Notebook on an antibody Fv against a cystatin domain-containing protein from Hibiscus syriacus

The target was a cystatin domain-containing protein from Hibiscus syriacus, possibly one domain of a longer protein. Cystatins are best known as inhibitors of cysteine proteases. The binder was an antibody Fv, with its heavy chain written HC and its light chain LC. Residues are numbered sequentially along each chain as shown, not by an antibody scheme.

Target: MAKAELTIIALSMLAMLFTAVNGQAAGGITAIDAKTSKEAEELGRFAVEEYNKKGNQLQFEQVVQAAQQDTNYFLRIEASDKGEKKTFNTVVQVQSGKKEMLSFT

Starting design: VH: EVKLVESGGGLVKPGGSLKLSCTASGITLSSTSVSWVRQIPEKRLEWVASINKNGETAYPDSVKGRFTISRDNVRNILYLQMSSLRSEDTALYYCARPVPFQYWGQGTLVTVSS VL: DIVMTQAAFSNPVTLGTSASISCRSTKSLLFWEGLNGLYWYLQKPGQSPQLLIYQNFTPFSGVPDRFSSSGSGTDFTLRISRVEAEDVGVYYCAQNYELPYTFGGGTKLEIK

The predicted pose of the binder on its target:
């Protein structure tokens, strides 16, 4: 792994940790470990599936970064578009077990 | 359809107390964060309280120690207990859910005046 | 506390033209690339606030695509292309990057 990429990931994780420590108990943004969260992976796959229903053909690869605020999950995902890996941002809302993709960019 | 309705506002003297209610339909209040946001005269908005699904609460310094947010999960009602009221607490009080304040009620007016 | 600053009024605009509303924060709201803790609300006359854009880039469901937000970190701009009469109201930026959640003072959009 490139040192610059590890540094960027570490700084992003540190920023997420500071947000979580600074009083996220009542609804702030809380970091989720994208590599270990089965829920984040499930929601990332859901987001790609929903995006594809609109006439796209992405292949889900992984969730790179994840965060939650209340019912909203913020996911930065990697997916292949015609063989080229790209990064997308998605917001998925989960309420009472029901998922809804609010955005995918 | 989610609907939020605030009540309990009115005229109260400085130093007095008032309890606001927010009733909800179409959603279970315990499944999300729920907040009170007030609109101060001249159209400024101020967050005043939140309670998350785990029952944890948060307040800004301007109301901490004077306001208490609580939730009755059986009746699906959000409350704001206000005490030691001051003239600067005069505002239209909204309940809103979830954070970042996606759905808002119509508000209930609290006037603190001699 | 993060202070959110907006001008109280936009320049009056002609229907069908573009308007821009600026917002500045005293701290960076950048959580990661493409995710800022910045939100836009519209309060139409006599109504409650309504969410327009969350996380700076994500229009809320049902919001027309003529609304967009740009910027990052500390400087943000809401752009309204082809302004319509129903767009009249006060536009608030807000942050929920950290507690306490704070709002800008609002910018009133006026039509010529």
């Amino acid at each position: 792994m490139a040192k610059a990429e590890l540094t960027i990931i570490a700084l992003s994780m540190l920023a997420m940790l500071f947000t979580a420590v600074n009083g996220q108990a009542a609804g702030g943004i809380t970091a989720i470990d994208a590599k270990t969260s089965k829920e984040a992976e499930e929601l990332g796959r859901f987001a790609v599936e929903e995006y594809n229903k609109k006439g796209n053909q992405l292949q889900f690869e992984q969730v790179v970064q994840a965060a939650q605020q209340d019912t909203n999950y913020f996911l930065r995902i990697e997916a292949s578009d015609k063989g080229e890996k790209k990064t997308f941002n998605t917001v998925v809302q989960v309420q009472s077990g029901k998922k809804e993709m609010l955005s995918f960019t | 359809e989610v609907k939020l309705v605030e009540s309990g506002g009115g005229l109260v003297k400085p130093g007095g107390s008032l309890k606001l209610s927010c009733t909800a339909s179409g959603i279970t209040l315990s499944s999300t964060s729920v907040s009170w946001v007030r609109q101060i005269p001249e159209k400024r908005l101020e967050w005043v309280a939140s309670i998350n699904k785990n029952g944890e609460t948060a307040y800004p310094d301007s109301v901490k120690g004077r306001f208490t947010i609580s939730r009755d999960n059986v009746r699906n009602i959000l409350y704001l207990q206000m005490s030691s009221l001051r003239s600067e607490d005069t505002a239209l009080y909204y309940c809103a859910r979830p954070v970042p304040f996606q759905y808002w009620g119509q508000g209930t007016l609290v006037t603190v005046s001699s | 506390d993060i202070v959110m600053t907006q001008a109280a009024f936009s320049n009056p605009v002609t229907l069908g033209t573009s308007a821009s509303i600026s917002c500045r924060s005293t701290k960076s709201l950048l959580f990661w690339e493409g995710l800022n803790g910045l939100y836009w609300y519209l309060q139409k006359p006599g109504q409650s606030p309504q969410l327009l854009i969350y996380q700076n880039f994500t229009p809320f469901s049902g919001v027309p695509d003529r609304f967009s937000s740009s910027g990052s970190g500390t400087d943000f701009t809401l752009r309204i292309s082809r302004v319509e009469a129903e767009d009249v109201g006060v536009y608030y930026c807000a942050q929920n990057y950290e507690l306490p959640y704070t709002f800008g003072g609002g910018t009133k959009l006026e039509i010529k």

All structures and binding outcomes described here were computed, not measured.

In the starting model, HC lay over the target's A25 and a polar patch. S33 hydrogen-bonded to target D70 through both backbone and side chain, R97 to target Q95, and Q102 to target Q93. LC covered a more apolar stretch: F31 packed against target I29, W32 spread over target Q65, A66, A67, F74 and R76, and L35 touched target F74. LC E33 formed a salt bridge with target R76. Each mutant below was compared with the parent, meaning the best design so far.

The first substitution was HC N52D, in CDR-H2. The N52 side chain had hydrogen-bonded to the backbone of target A25. By the model's reckoning, the N52D mutant was about as good a binder as the parent, which was kept. D52 lost that bond and only came near target Q24 and A26, while the backbone of LC N96 gained a hydrogen bond to target Q69. The bond from N52 probably contributed little, or the new one made up for it.

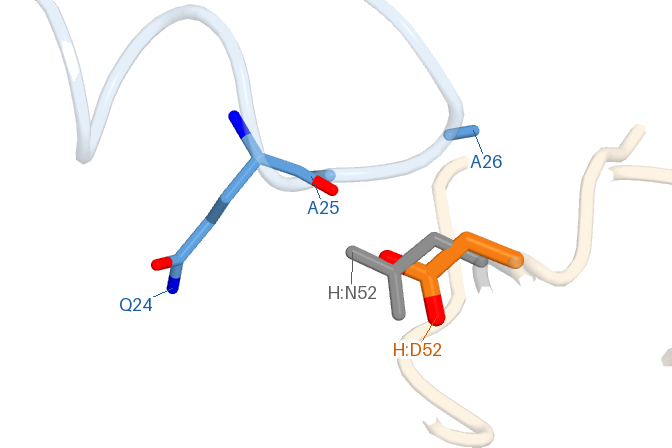
HC N52D, with the old side chain in gray, the new one in orange, and target residues Q24, A25 and A26 in blue. Here and below, any dashes link polar atoms that lie close in one sampled model; the text follows the consensus of the predictions, so the two can differ.

Next came a double mutant, HC S50I/LC W32M. S50, in CDR-H2, had only approached target A26; W32, in CDR-L1, had the broad contacts described above. As a result of S50I/W32M, predicted affinity increased, and the double mutant became the parent. I50 now packed against target A26. M32 kept most of the tryptophan's contacts, exchanging target A67 for L75. The whole binder also shifted: the HC V99 backbone gained a hydrogen bond to target N72 and LC F31 reached target F74, while HC Q102 lost its bond to target Q93. Two apolar side chains that fit the surface may explain the gain, but the pair was never separated, so neither can be credited alone.

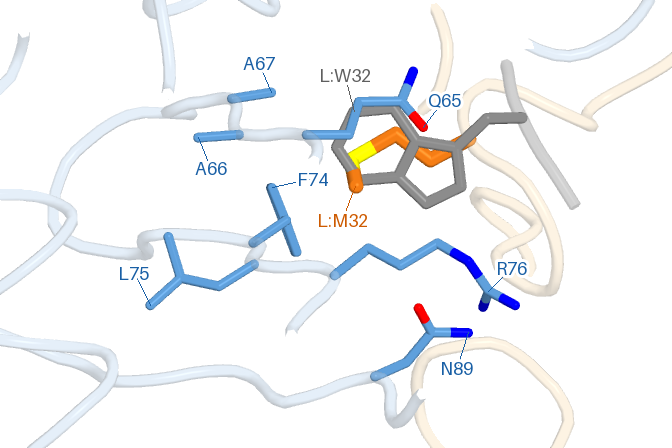
LC W32M, shown with target residues Q65, A66, A67, F74, L75, R76 and N89.

HC I50L then exchanged one branched apolar side chain for another at the residue packed against target A26. The I50L mutant would presumably show binding on par with the parent, which stayed in place. L50 packed against the same alanine. The two side chains are equal in size and similarly greasy, which probably explains the tie.

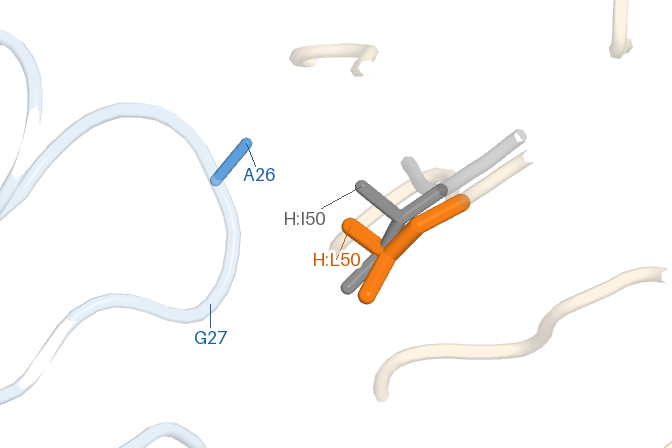
HC I50L, shown with target residues A26 and G27.

HC P98G changed a CDR-H3 residue that had no steady contact with the target. What P98G did to predicted binding was strengthen it, and G98 was carried forward. The glycine itself came only loosely near target D70. Its neighbor did more: the V99 backbone gained a hydrogen bond to target D70 alongside the one to N72, and Q102 recovered its bond to target Q93. LC M32 lost its contact with target R76. Glycine is more flexible than proline, which may have let the loop settle closer.

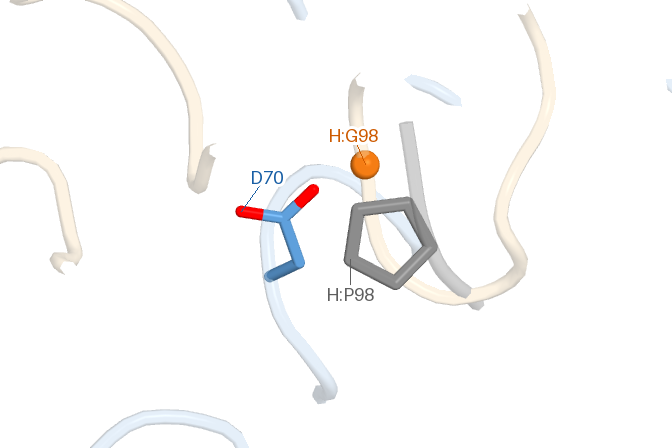
HC P98G, shown with target residue D70.

LC F31Y was tried in CDR-L1, where F31 packed against target I29 and F74. The modeled complex suggested that F31Y, versus the parent, loosened binding to the target by a large margin, and the parent was retained. Y31 kept I29 but traded F74 for target F18. On the other chain, V99 lost its backbone hydrogen bonds to target D70 and N72 and packed against G27 instead. The added hydroxyl probably suits this apolar spot poorly.

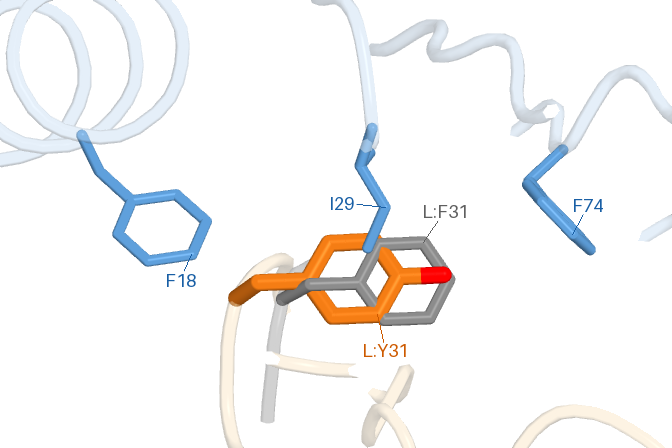
LC F31Y, shown with target residues F18, I29 and F74.

LC Y97W, in CDR-L3, replaced a tyrosine that packed against target F18. By the model's reckoning, the Y97W mutant was a weaker binder than the parent, so Y97 stayed. W97 gave up F18 and merely approached target I29. LC Y39 gained a hydrogen bond to target Q69 and F31 reached A67, but V99 again lost both backbone bonds, to D70 and N72. The bulkier tryptophan may not fit where the tyrosine did.

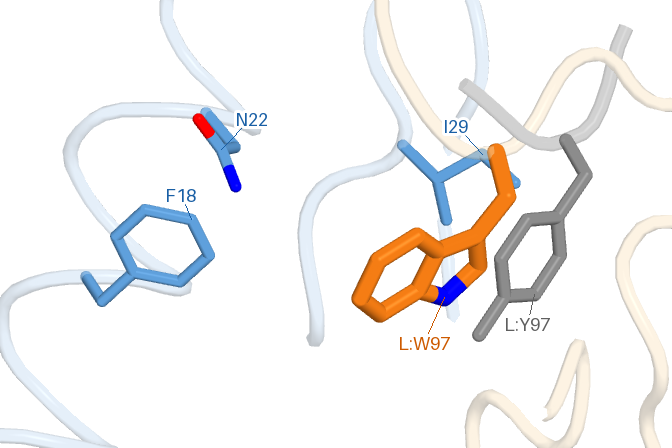
LC Y97W, shown with target residues F18, N22 and I29.

LC L35F, in CDR-L1, enlarged a leucine that packed against target F74 and N89. As a result of L35F, predicted affinity increased, and F35 joined the parent. The phenylalanine kept both contacts and added target L75, T90 and V91. Its larger, flat apolar ring likely covers more of this surface than leucine could.

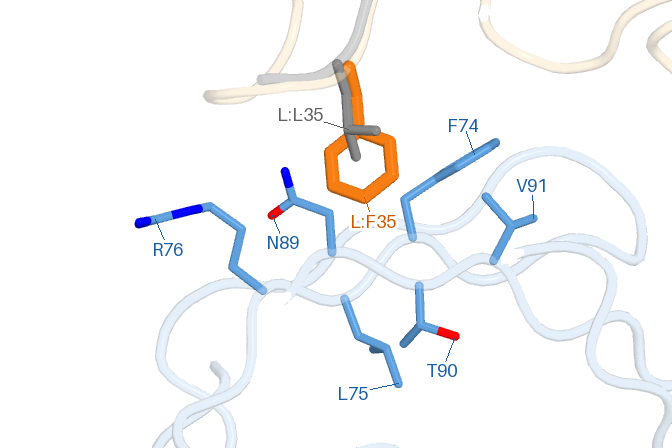
LC L35F, shown with target residues F74, L75, R76, N89, T90 and V91.

LC Y101F removed a hydroxyl in CDR-L3. Y101 had packed against target G27 and hydrogen-bonded to its backbone. The Y101F mutant would presumably show binding on par with the parent, which was left unchanged. F101 kept the packing without the bond, and M32 regained contact with target R76. The ring seems to matter more here than the hydroxyl.

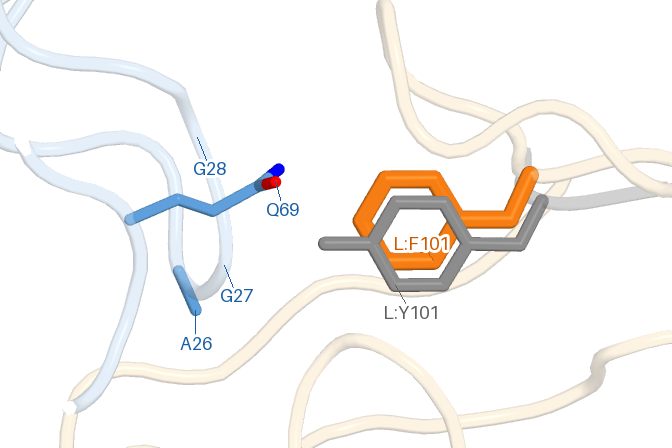
LC Y101F, shown with target residues A26, G27, G28 and Q69.

HC A58D put a negative charge in CDR-H2, where A58 had come only loosely near target A26. What A58D did to predicted binding was leave it about as it was, and A58 was kept. D58 hovered near target A25 and A26 without settling on either, and LC Y101 lost its packing on G27. With no charged partner in contact, the aspartate probably had little to gain.

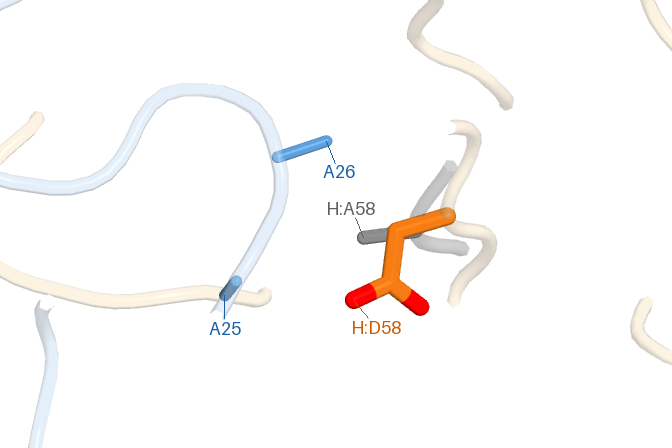
HC A58D, shown with target residues A25 and A26.

LC N96S trimmed a CDR-L3 residue whose backbone hydrogen-bonded to target Q69. The modeled complex suggested that N96S, versus the parent, did not appreciably change binding to the target, and the parent stood. S96 made the same backbone bond. Since the contact does not depend on the side chain, the tie is unsurprising.

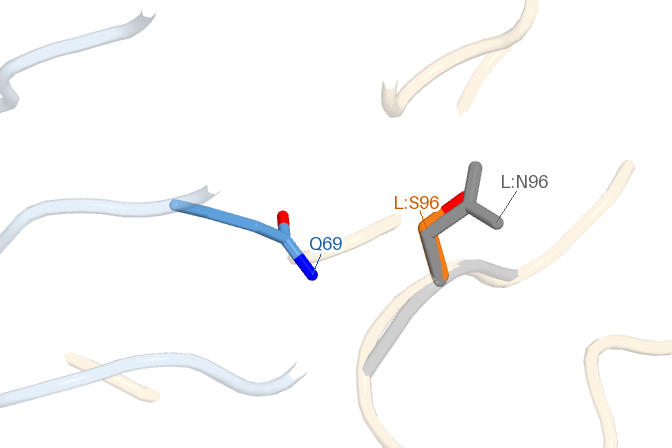
LC N96S, shown with target residue Q69.

HC E56D/P100R combined a shorter acid in CDR-H2 with a positive charge in CDR-H3. E56 had sat loosely near target Q24 and A26, and P100 near N72. By the model's reckoning, the E56D/P100R mutant was a weaker binder than the parent, and neither substitution was kept. D56 stayed near the same residues, while R100 approached target N72, Q93 and L102 without a firm contact. V99 lost its backbone bonds to D70 and N72, and Q102 its bond to Q93. The long, charged arginine may have disturbed the loop, but the pair was not separated.

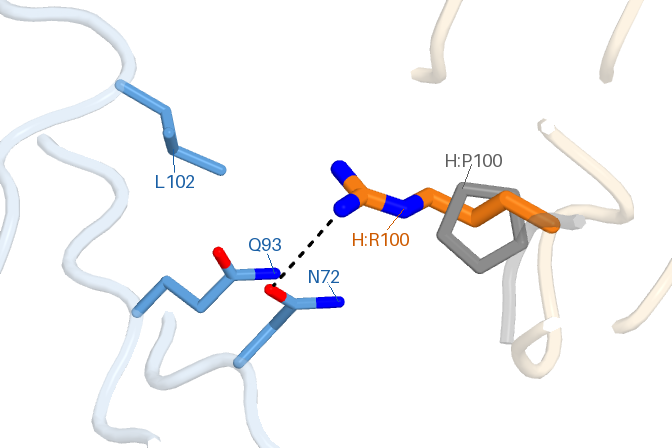
HC P100R, shown with target residues N72, Q93 and L102.

LC F31Y was then repeated, now beside F35. F31 still packed against target I29 and F74. As a result of F31Y, predicted affinity decreased, and F31 remained. This time Y31 held both contacts and the V99 bonds survived; the only listed loss was F35's contact with target V91. The contacts explain little of the drop, though a polar hydroxyl in apolar surroundings remains a plausible cost.

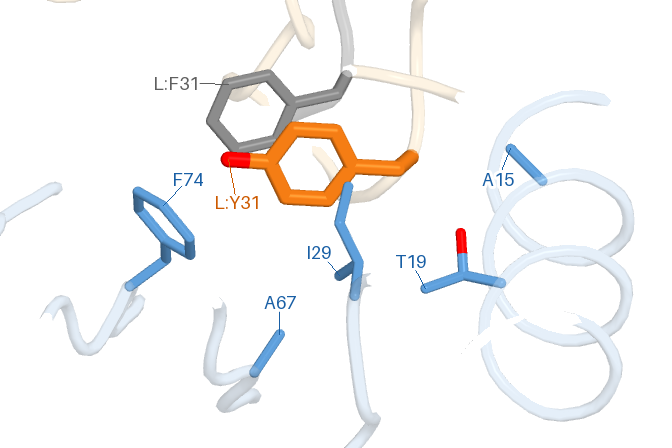
LC F31Y in the F35 background, shown with target residues A15, T19, I29, A67 and F74.

LC T58I changed a CDR-L2 threonine that packed against target S103 and hydrogen-bonded to it. The T58I mutant would presumably show binding on par with the parent, so T58 was kept. I58 lost the hydrogen bond but still packed against S103 and added target V91; HC Q102 lost its bond to Q93. Extra apolar contact probably offset the lost polar ones.

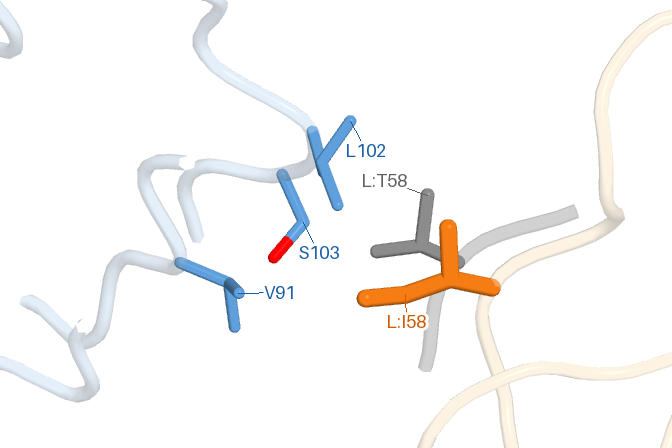
LC T58I, shown with target residues V91, L102 and S103.

HC S33V replaced the CDR-H1 serine that hydrogen-bonded to target D70 through backbone and side chain. What S33V did to predicted binding was leave it about as it was, and S33 stayed. V33 kept the backbone bond and packed against D70, while LC Y101 lost its packing on G27. The surviving backbone bond may account for the tolerance.

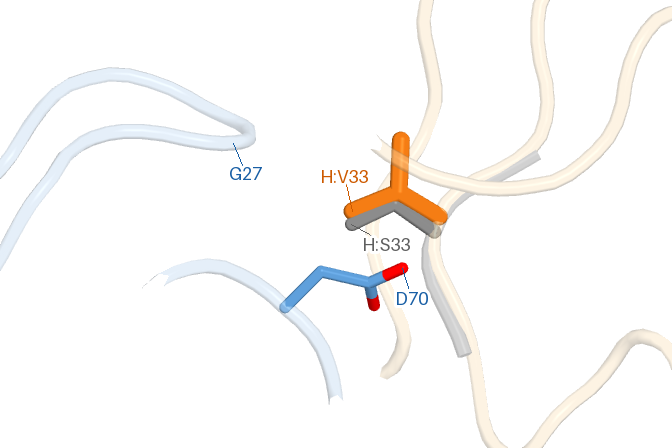
HC S33V, shown with target residues G27 and D70.

LC F31W tested a larger aromatic at the residue packed against target I29 and F74. The modeled complex suggested that F31W, versus the parent, loosened binding to the target, and the parent was retained. W31 kept both contacts and added A67, but neighboring M32 lost A66 and L75. The larger ring may have crowded the methionine.

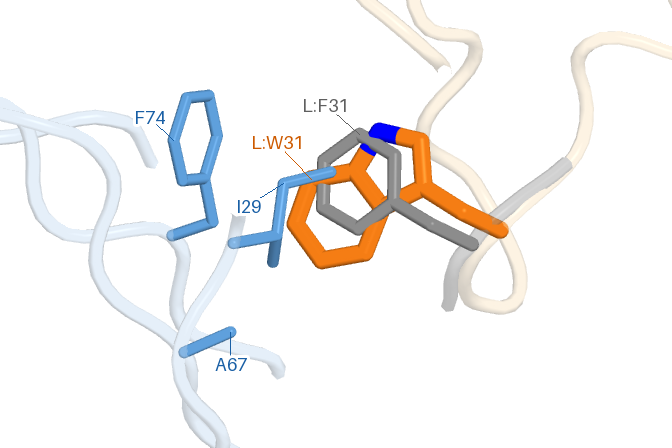
LC F31W, shown with target residues I29, A67 and F74.

HC R97N shortened a CDR-H3 side chain that hydrogen-bonded to target Q95. By the model's reckoning, the R97N mutant was about as good a binder as the parent, which was kept. N97 had no steady contact, and the V99 backbone lost its bond to D70, but HC S31 picked up a hydrogen bond to Q95. That replacement may have covered the loss.

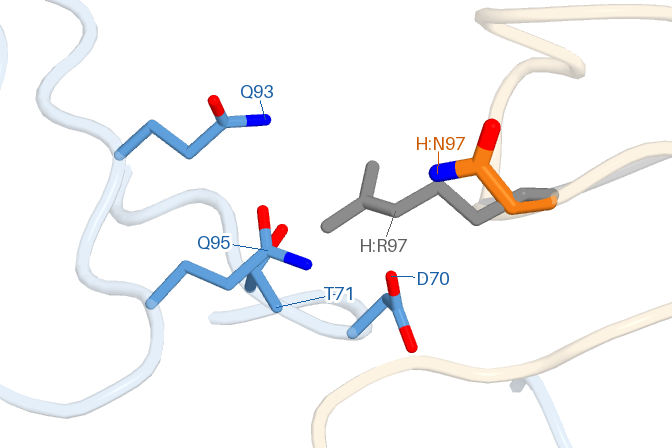
HC R97N, shown with target residues D70, T71, Q93 and Q95.

The best design overall therefore carried HC S50I and P98G with LC W32M and L35F. It was predicted to bind far better than the starting design, with a confidently modeled interface.

Final design: VH: EVKLVESGGGLVKPGGSLKLSCTASGITLSSTSVSWVRQIPEKRLEWVAIINKNGETAYPDSVKGRFTISRDNVRNILYLQMSSLRSEDTALYYCARGVPFQYWGQGTLVTVSS VL: DIVMTQAAFSNPVTLGTSASISCRSTKSLLFMEGFNGLYWYLQKPGQSPQLLIYQNFTPFSGVPDRFSSSGSGTDFTLRISRVEAEDVGVYYCAQNYELPYTFGGGTKLEIK

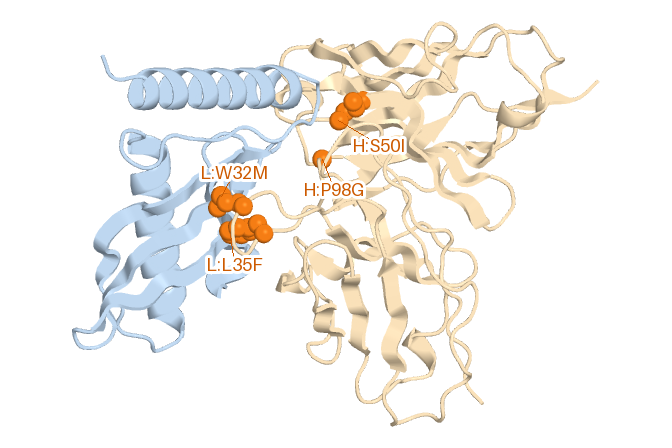
The whole final complex, with the target in pale blue, the binder in pale orange, and the side chains that differ from the start as orange spheres.

For this target, the predictions favor an apolar LC surface over F74, L75 and V91. LC 35 wants a broad aromatic such as phenylalanine rather than leucine. LC 31 wants phenylalanine itself: tyrosine fell short twice and tryptophan once. LC 97 favored tyrosine over tryptophan. Methionine at LC 32 and isoleucine at HC 50 scored well together, though their shares are unknown; leucine served equally at HC 50.

On HC, the predictions favor glycine at 98, and a CDR-H3 that lets the V99 backbone reach target D70 and N72. Mutants that lost both bonds were predicted weaker, whereas losing only the one to D70 was tolerated in R97N. The E56D/P100R pair is best avoided, with the blame unassigned. LC E33 offers a charge to match target R76, but it was never varied.

Other positions looked forgiving: HC 33, 52, 58 and 97, and LC 58, 96 and 101 each accepted the one substitution tried without a clear predicted change. Hydrogen bonds from side chains at several of these could be lost without apparent cost, so the predictions favor spending effort first on apolar fit and the shape of CDR-H3.